# Shaping a minibinder for a SnoaL-like protein

The target is a SnoaL-like domain-containing protein from Alphaproteobacteria. Its binding site combines loops, strands and helices, including a helical stretch near the C-terminus. Every structure and effect described here is predicted, and none is measured.

Target sequence: MQTCSRKAQRPILSRMQTGRGYILMADRDSGLKCLNEFYRIFAAMELDEMAKIWSPLPDTFCHHPGWSPCVGPNAVMASWRNIMGQANQFSLTYEHLGDHHQGNLLMTTGREHLAGSPHDIVTTNLLRFEENAWKIFHHHSSPIFAATSNAQKEMLN

Starting binder, 74 residues: SVAEDAGKIAALVYLLATMLAPLGVEVIESHDADGNPVLDLYIRRRGRTTKRSYTVDEAQELLERLERANARAQ

Modelled complex:
């Protein structure tokens, strides 16, 4: 008594093969899912999850608005500890503008919208597929520095 | 504590730099003569640059004023 099961349509698997078999895919969509997870973690202030999604390698950098550069994984994670330790100060959403995917590298550009600010933060992230997962190894967020306006500065007096 | 003040300053630098850079104001973490942390604001007006130092409490108050002003504009 055998029933012929209909074969399910196989998803398109692996865009990368090795001579020893398949590895986890370093495709664009999986990299973008990693980026979305980073912003979920950031918005949720989940420090332990932030540590897991950042690269542990020495060529890891983070540039926060107004900060000196954070160089290396220890400085990067110290920066997130300091920022996240001020819970309830960051209501932030991400708007994706574009990306560039090449091999194990994904570059993204977008905007970060901070509640309480009418001005967007512009952001660039670099992700790298490391062994079995995408990792963030570069985050640069910067406000746009504008030309001087005297009228708008009066509240600083 | 020093560690607690460093964390407060770190967040204030982030938030104030974000809100003030569009106005052409630079925010720099520094220390006063007694070694207490301050935020130095470099403010350009009519081609001149002035510096004004804010204590942690003054910087927090400034942030709150900016947030209120921005909420009314929205």
């Amino acid at each position: 008594m055998q029933t012929c099961s209909r074969k399910a349509q196989r998803p398109i698997l692996s865009r990368m093969q090795t001579g020893r078999g398949y590895i986890l895919m370093a495709d664009r969509d999986s990299g973008l899912k990693c980026l979305n997870e980073f912003y979920r973690i950031f918005a949720a202030m989940e420090l332990d999850e932030m540590a897991k999604i950042w690269s542990p390698l020495p060529d890891t950098f983070c540039h926060h608005p107004g900060w000196s550069p954070c160089v290396g994984p220890n400085a990067v994670m110290a920066s997130w500890r300091n920022i996240m330790g001020q819970a309830n100060q960051f209501s932030l959403t991400y708007e994706h503008l574009g990306d560039h995917h090449q091999g194990n590298l994904l570059m993204t550009t977008g905007r970060e919208h901070l509640a309480g600010s009418p001005h967007d933060i512009v952001t660039t992230n670099l992700l790298r597929f490391e062994e079995n997962a995408w990792k963030i190894f570069h985050h640069h967020s910067s406000p746009i520095f504008a030309a001087t306006s005297n009228a708008q500065k009066e509240m600083l007096n | 504590s020093v560690a607690e003040d460093a964390g407060k300053i770190a967040a204030l630098v982030y938030l104030l730099a974000t809100m003030l850079a569009p106005l052409g104001v630079e925010v720099i973490e520094s220390h006063d003569a007694d070694g207490n942390p301050v935020l130095d604001l470099y403010i350009r007006r009519r081609g001149r640059t002035t510096k004004r130092s804010y204590t942690v409490d003054e910087a927090q108050e400034l942030l709150e004023r900016l947030e209120r002003a921005n909420a009314r504009a929205q």

Each round makes one or more swaps in the parent, the best binder so far. Swapped residues always belong to the binder.

## The two helices and a loop

Round 1 makes A11→G and A21→S in the first helix. A11 rests on target Q86, while A21 meets target P143 and F145 and shares a backbone hydrogen bond with target A146. Is it true that variant and parent should bind about equally?

True, they are predicted to bind about equally, and the parent stays. G11 has no steady contact, and S21 keeps only target P143. New packing by binder L20 and P22 may offset the losses.

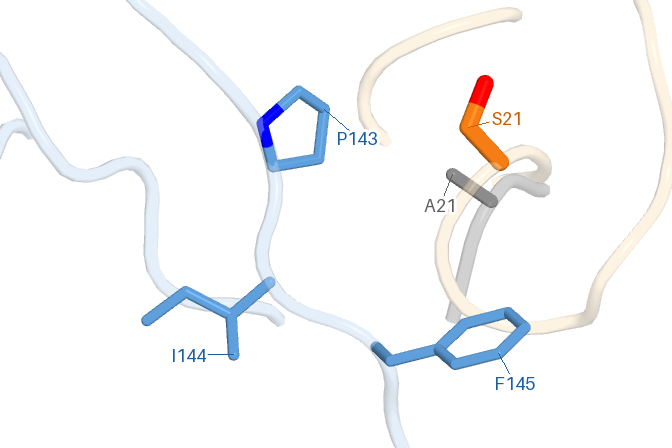
A21→S beside target P143, I144 and F145, with the old side chain gray, the new one orange and target residues blue. In every panel, a dashed line is a polar contact in that particular model; the description keeps to bonds found in a majority of the models.

Round 2 makes R46→S, at a loop residue with no steady target contact, and E67→D, at a second-helix residue that grazes target G116. What happens to binding?

It likely falls sharply, and the variant has no reliable bound position. The sparse original contacts do not explain this.

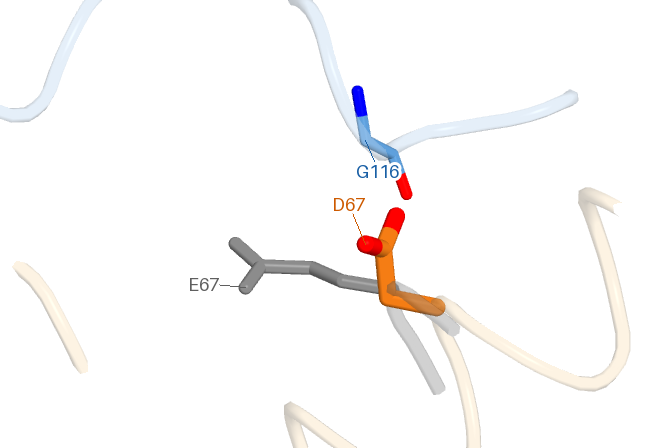
E67→D near target G116.

Round 3 combines A17→M and L66→W. A17 brushes target P65, G66 and P143, and L66 lies against target M155. Gain, loss or no change?

A large predicted loss, with no convincing placement on the target. Bulky tryptophan may fit poorly beside target M155, but neither swap is tested alone.

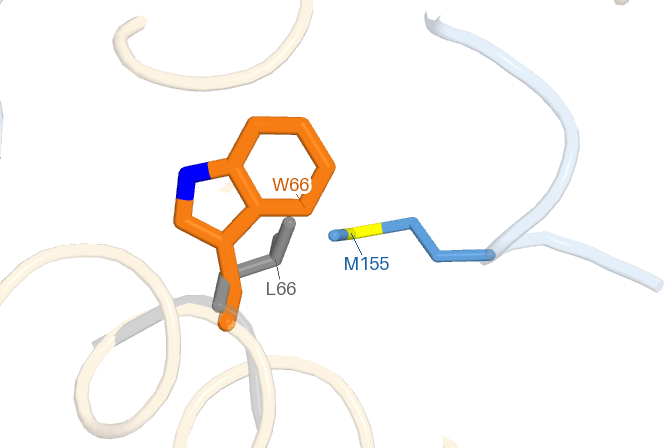
L66→W beside target M155, overlaid on the parent's pose.

Round 4 makes only Y14→V, replacing a ring nestled against target H64, P65, I83 and F90. True or false: binding should stay about the same?

False. Predicted binding is far weaker, and the binder's position becomes uncertain. Short, branched valine probably cannot span the largely nonpolar surface that the ring covers.

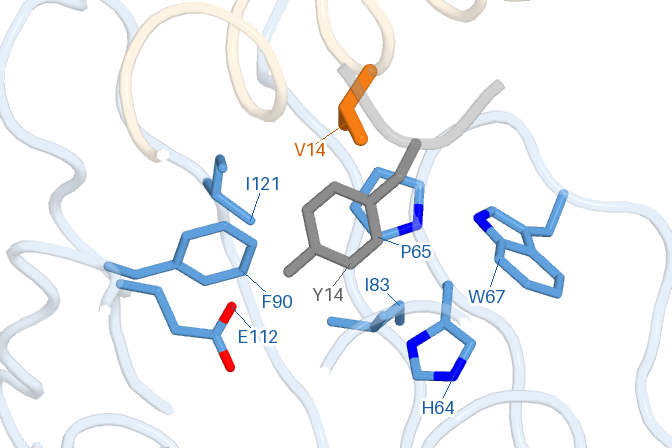
Y14→V among target residues including H64, P65, I83 and F90.

Round 5 pairs L62→P with N70→D. L62 touches target L156, while N70 contacts target P118 and hydrogen-bonds to the backbone of target G116. How does binding respond?

It likely drops steeply, and no dependable complex emerges. Proline could disrupt the second helix, and aspartate lacks asparagine's side-chain hydrogen-bond donor, so either may contribute.

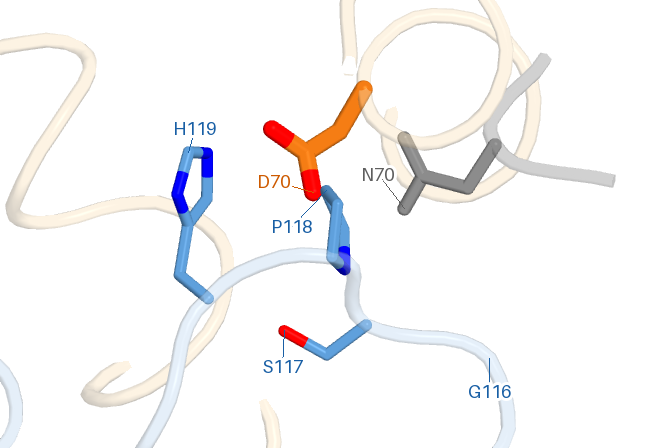
N70→D near target G116 through H119, overlaid on the parent's pose.

## The middle of the first helix

Round 6 makes A17→Y, where alanine only skims target P65, G66 and P143. Is this a gain, a loss or neither?

A predicted gain, and this variant becomes the parent. Y17 packs against all three residues, probably because a broad ring suits proline rings and the exposed backbone at glycine. Nearby, binder A21 loses target P143 and F145, binder P22 picks up target P143 and I144, and binder M19 adds a backbone hydrogen bond to target H119.

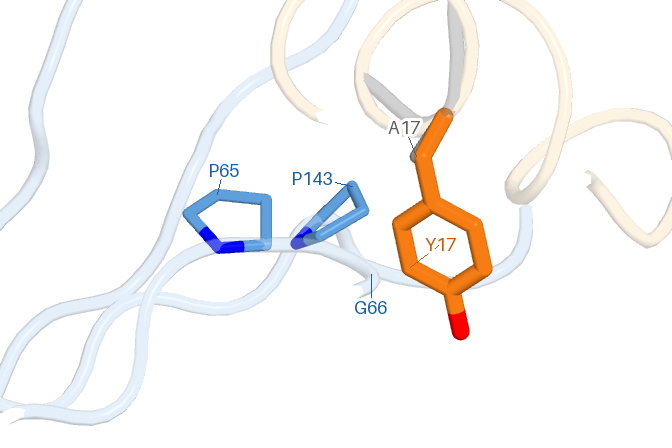
A17→Y with target P65, G66 and P143.

Round 7 combines A11→G, Y14→F and L15→Y. A11 touches target Q86; Y14 meets target H64, P65, I83 and F90; and L15 lies on target F90 and L114. Is it true that the variant should match its parent?

False. It is predicted to bind far better, and all three swaps carry forward. G11 makes only glancing contacts, and F14 sits against target F42, P65 and I83. Y15 hydrogen-bonds to the backbone of target I83 and packs against target I83, Q86 and A87. Binder L12 and Q60 also engage target Q86, and binder V13 reaches target W67.

Glycine may make room for the new tyrosine while phenylalanine suits its nonpolar neighbors, though this round cannot divide the credit.

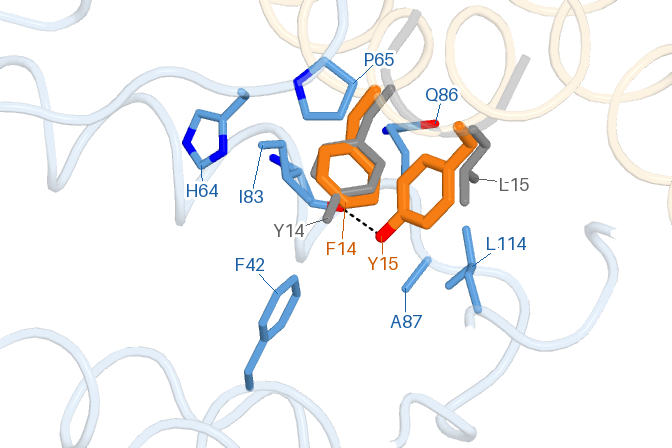
Y14→F and L15→Y among target residues including F42, P65, I83, Q86 and A87.

## Around the central helix

Round 8 makes E64→L at a second-helix position that just reaches target N88. What happens to binding?

It likely goes far down, leaving no trustworthy bound arrangement. So faint a contact does not account for the loss.

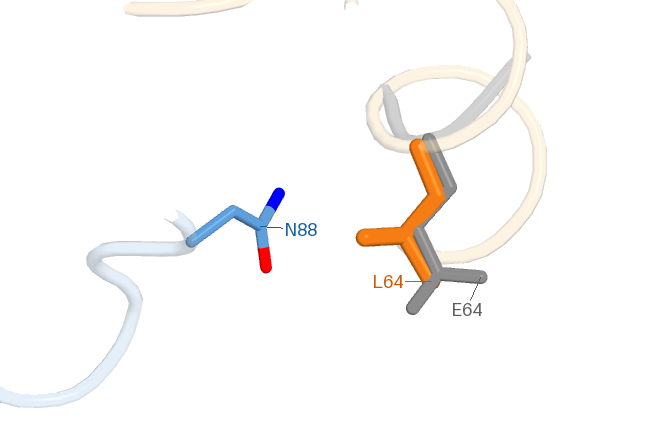
E64→L near target N88, overlaid on the parent's pose.

Round 9 makes G7→R, Y15→S and R45→E. G7 grazes target N82, Y15 engages target I83, Q86 and A87, and R45, on a strand, hydrogen-bonds to target N157 and the backbone of target K153. Gain, loss or no change?

A large predicted loss. R7 gains contacts with target N82 and Q86, but S15 and E45 hardly reach the target, and binder L12 and Q60 let go of target Q86. The lost ring and hydrogen bonds plausibly outweigh the additions.

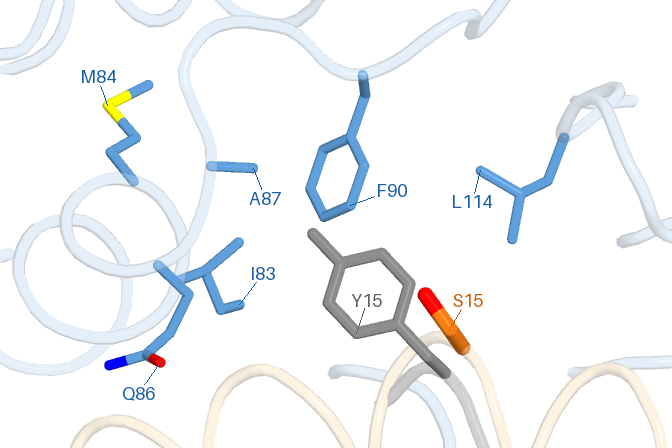
Y15→S with target I83, M84, Q86, A87, F90 and L114.

Round 10 pairs M19→P with N70→A. M19 lies on target G116 and S117 and makes a backbone hydrogen bond to target H119. N70 touches target P118 and hydrogen-bonds to target G116 and Q152. True or false: binding should hold level?

False, the variant is predicted to bind far worse. P19 only brushes target H119 and Q152, and A70 just packs against target G116. Proline may distort the first helix, while alanine cannot form side-chain hydrogen bonds; their shares are unresolved.

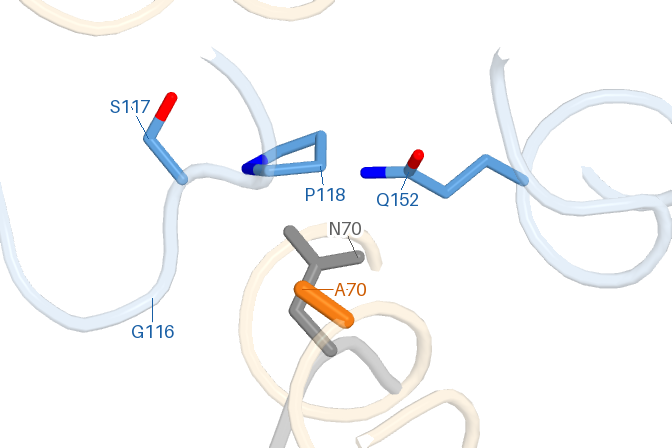
N70→A with target G116, S117, P118 and Q152.

Round 11 makes A10→V, where alanine both rests on target W67 and forms a backbone hydrogen bond to it. Which way does binding go?

It likely goes down a long way. V10 keeps both interactions and adds target N82, so the contacts do not explain the result. Valine's branching may be awkward in this helical position.

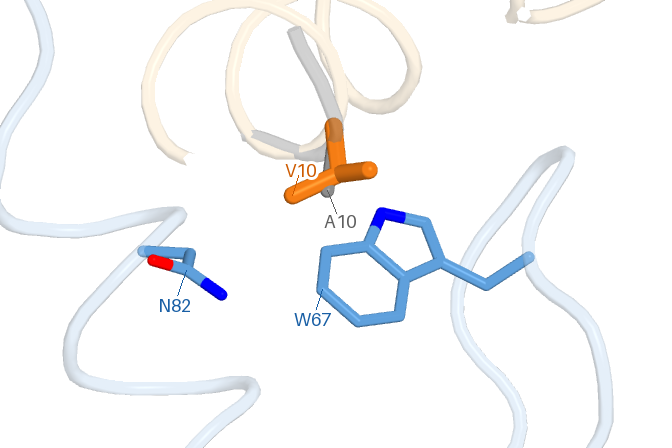
A10→V beside target W67 and N82.

## Near target Q86 and the C-terminal helix

Round 12 combines G11→A, L12→V and L62→E. G11 skims target W67, N82, I83 and Q86, L12 rests on target Q86, and L62 meets target L156. Is this a gain, a loss or neither?

A large predicted loss, with no reliable docking position. A charge beside the nonpolar target L156 is a plausible cause, although the other swaps could also matter.

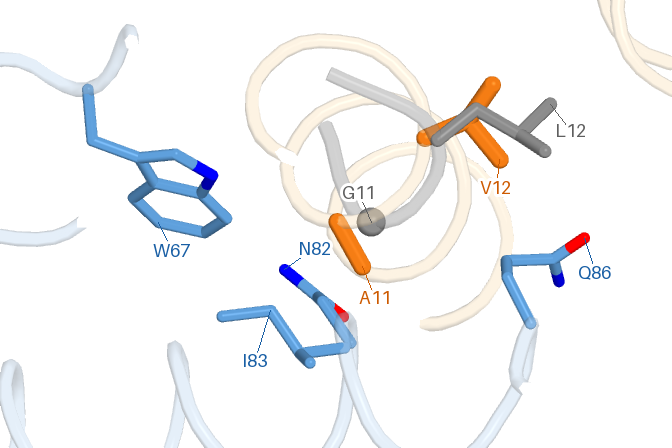
G11→A and L12→V near target W67, N82, I83 and Q86, overlaid on the parent's pose.

Round 13 makes L12→A and Q60→H. L12 packs against target Q86, and Q60 hydrogen-bonds to it. Is it true that variant and parent should bind alike?

False. Predicted binding is weaker. H60 keeps the hydrogen bond, while binder A12 and K8 now meet target Q86 through backbone hydrogen bonds in place of packing. That exchange may be unfavorable, but neither swap is isolated.

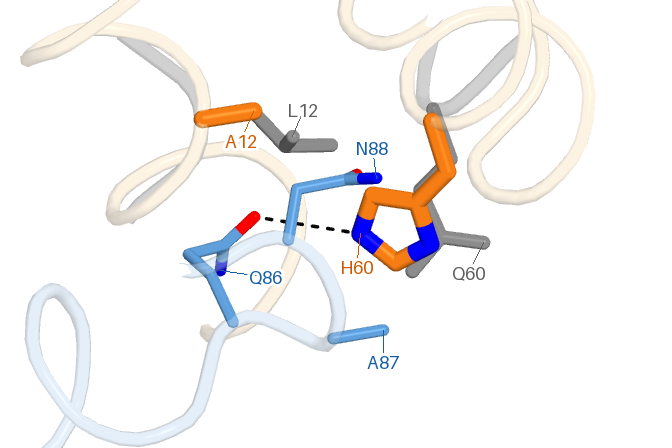
Q60→H and L12→A with target Q86, A87 and N88.

Round 14 makes Q60→R and R65→E in the second helix. Q60 hydrogen-bonds to target Q86, and R65 leans on target M155. What happens to binding?

It likely goes up, and both swaps join the parent. R60 and E65 keep those same interactions. Binder L41 gains target L156, while binder P22 loses target I144 and binder E67 loses target G116. These shifts offer no clear explanation, though arginine's reach or the rearranged charges may help.

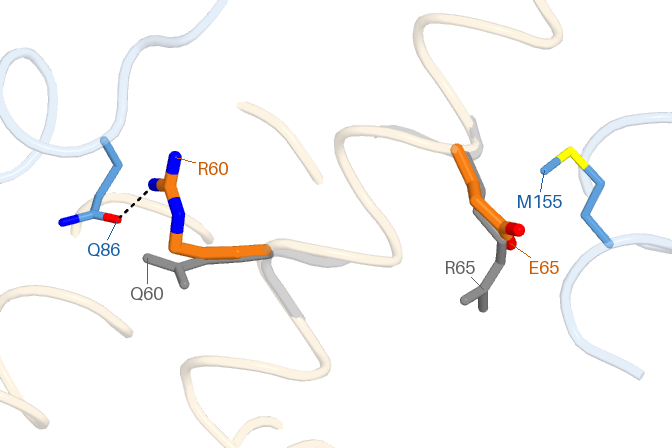
Q60→R and R65→E with target Q86 and M155.

## The first helix's contact face

Round 15 makes M19→I, where methionine touches target G116 and S117 and has a backbone hydrogen bond to target H119. Gain, loss or no change?

Essentially no predicted change, so the parent keeps M19. I19 preserves the packing, which may be enough here, even though that hydrogen bond and two elsewhere disappear.

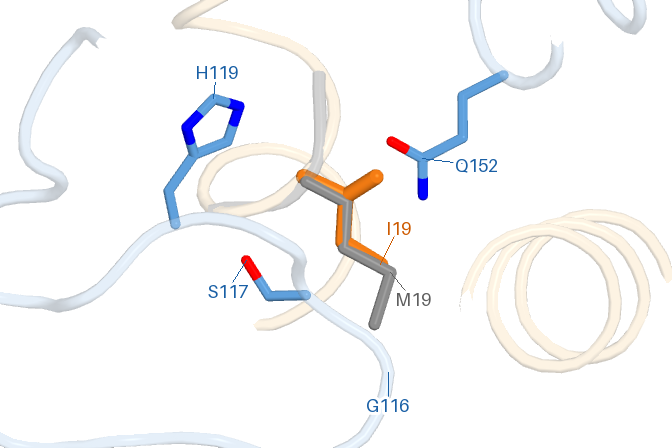
M19→I with target G116, S117, H119 and Q152.

Round 16 pairs F14→E with A21→D. F14 sits against target P65 and I83, and A21 against target F145. True or false: the variant should bind about as well as its parent?

False. Predicted binding is far worse, with no credible bound arrangement. Both swaps put negative charge against nonpolar surfaces, where shedding water is probably costly.

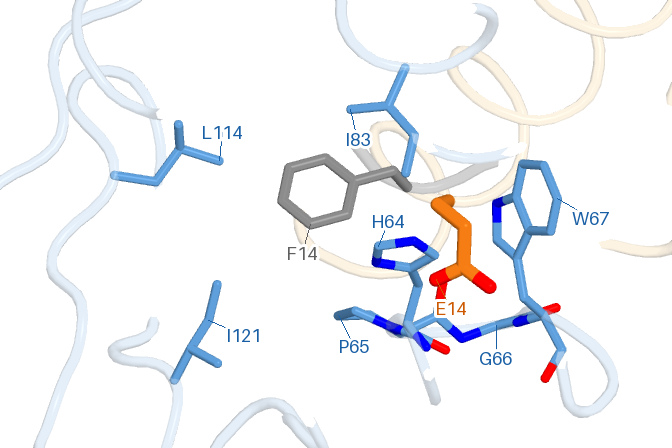
F14→E among target residues including H64, P65 and I83, overlaid on the parent's pose.

Round 17 makes Y15→I. The tyrosine contacts target I83, Q86, A87, F90 and L114 and hydrogen-bonds to the backbone of target I83. How does binding respond?

It likely falls sharply. I15 retains only target F90. This lone swap suggests that tyrosine's reach, its hydroxyl or both matter here.

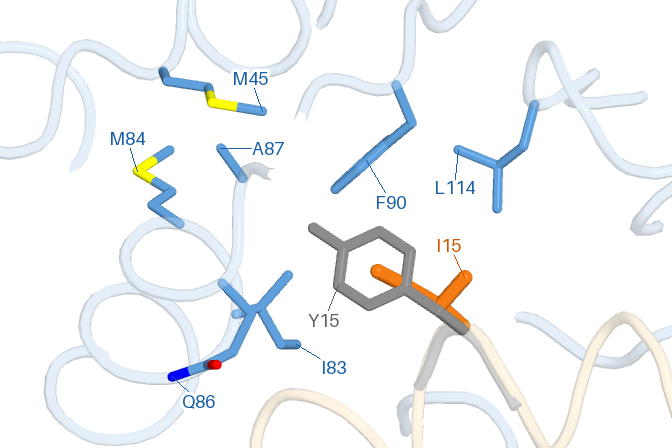
Y15→I among target residues including I83, Q86, A87, F90 and L114.

## The whole interface

The best design comes from round 14. It carries A11→G, Y14→F, L15→Y, A17→Y, Q60→R and R65→E, has a confidently modeled interface, and is predicted to bind far better than the start.

Final sequence: SVAEDAGKIAGLVFYLYTMLAPLGVEVIESHDADGNPVLDLYIRRRGRTTKRSYTVDEARELLEELERANARAQ

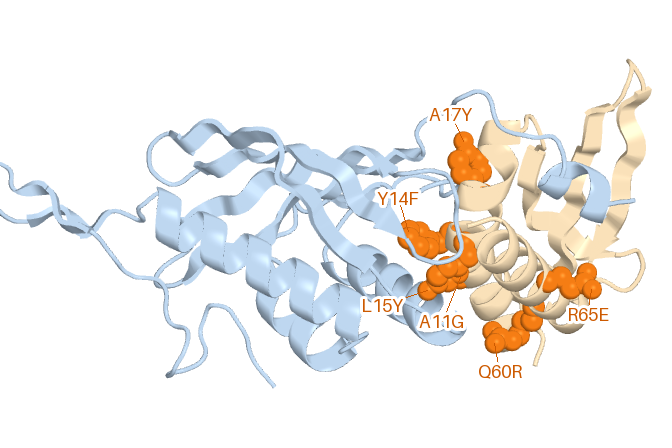
The final complex, with the target pale blue, the binder pale orange and side chains that differ from the start as orange spheres.

The predictions favor three aromatic residues on the binder's first helix. Position 14 sets a ring against target P65 and I83, tyrosine at 15 reaches the backbone of target I83, and tyrosine at 17 covers target P65, G66 and P143. Small residues suit the neighboring positions: alanine beats valine at 10, and glycine at 11 belongs to a favored combination. Position 19 accepts methionine or isoleucine.

Around this core, the favored design holds target M155 and L156 with nonpolar side chains, including binder L62 and L66. It also makes hydrogen bonds through binder R45, R60 and N70, although R60 is supported only together with E65.

The predictions argue against shrinking the rings at binder positions 14 and 15, and against replacing binder E64 with leucine despite its faint contact. Less directly, since those swaps come in groups, they disfavor new prolines within the helices and acidic side chains at the nonpolar contacts made by positions 14, 21 and 62.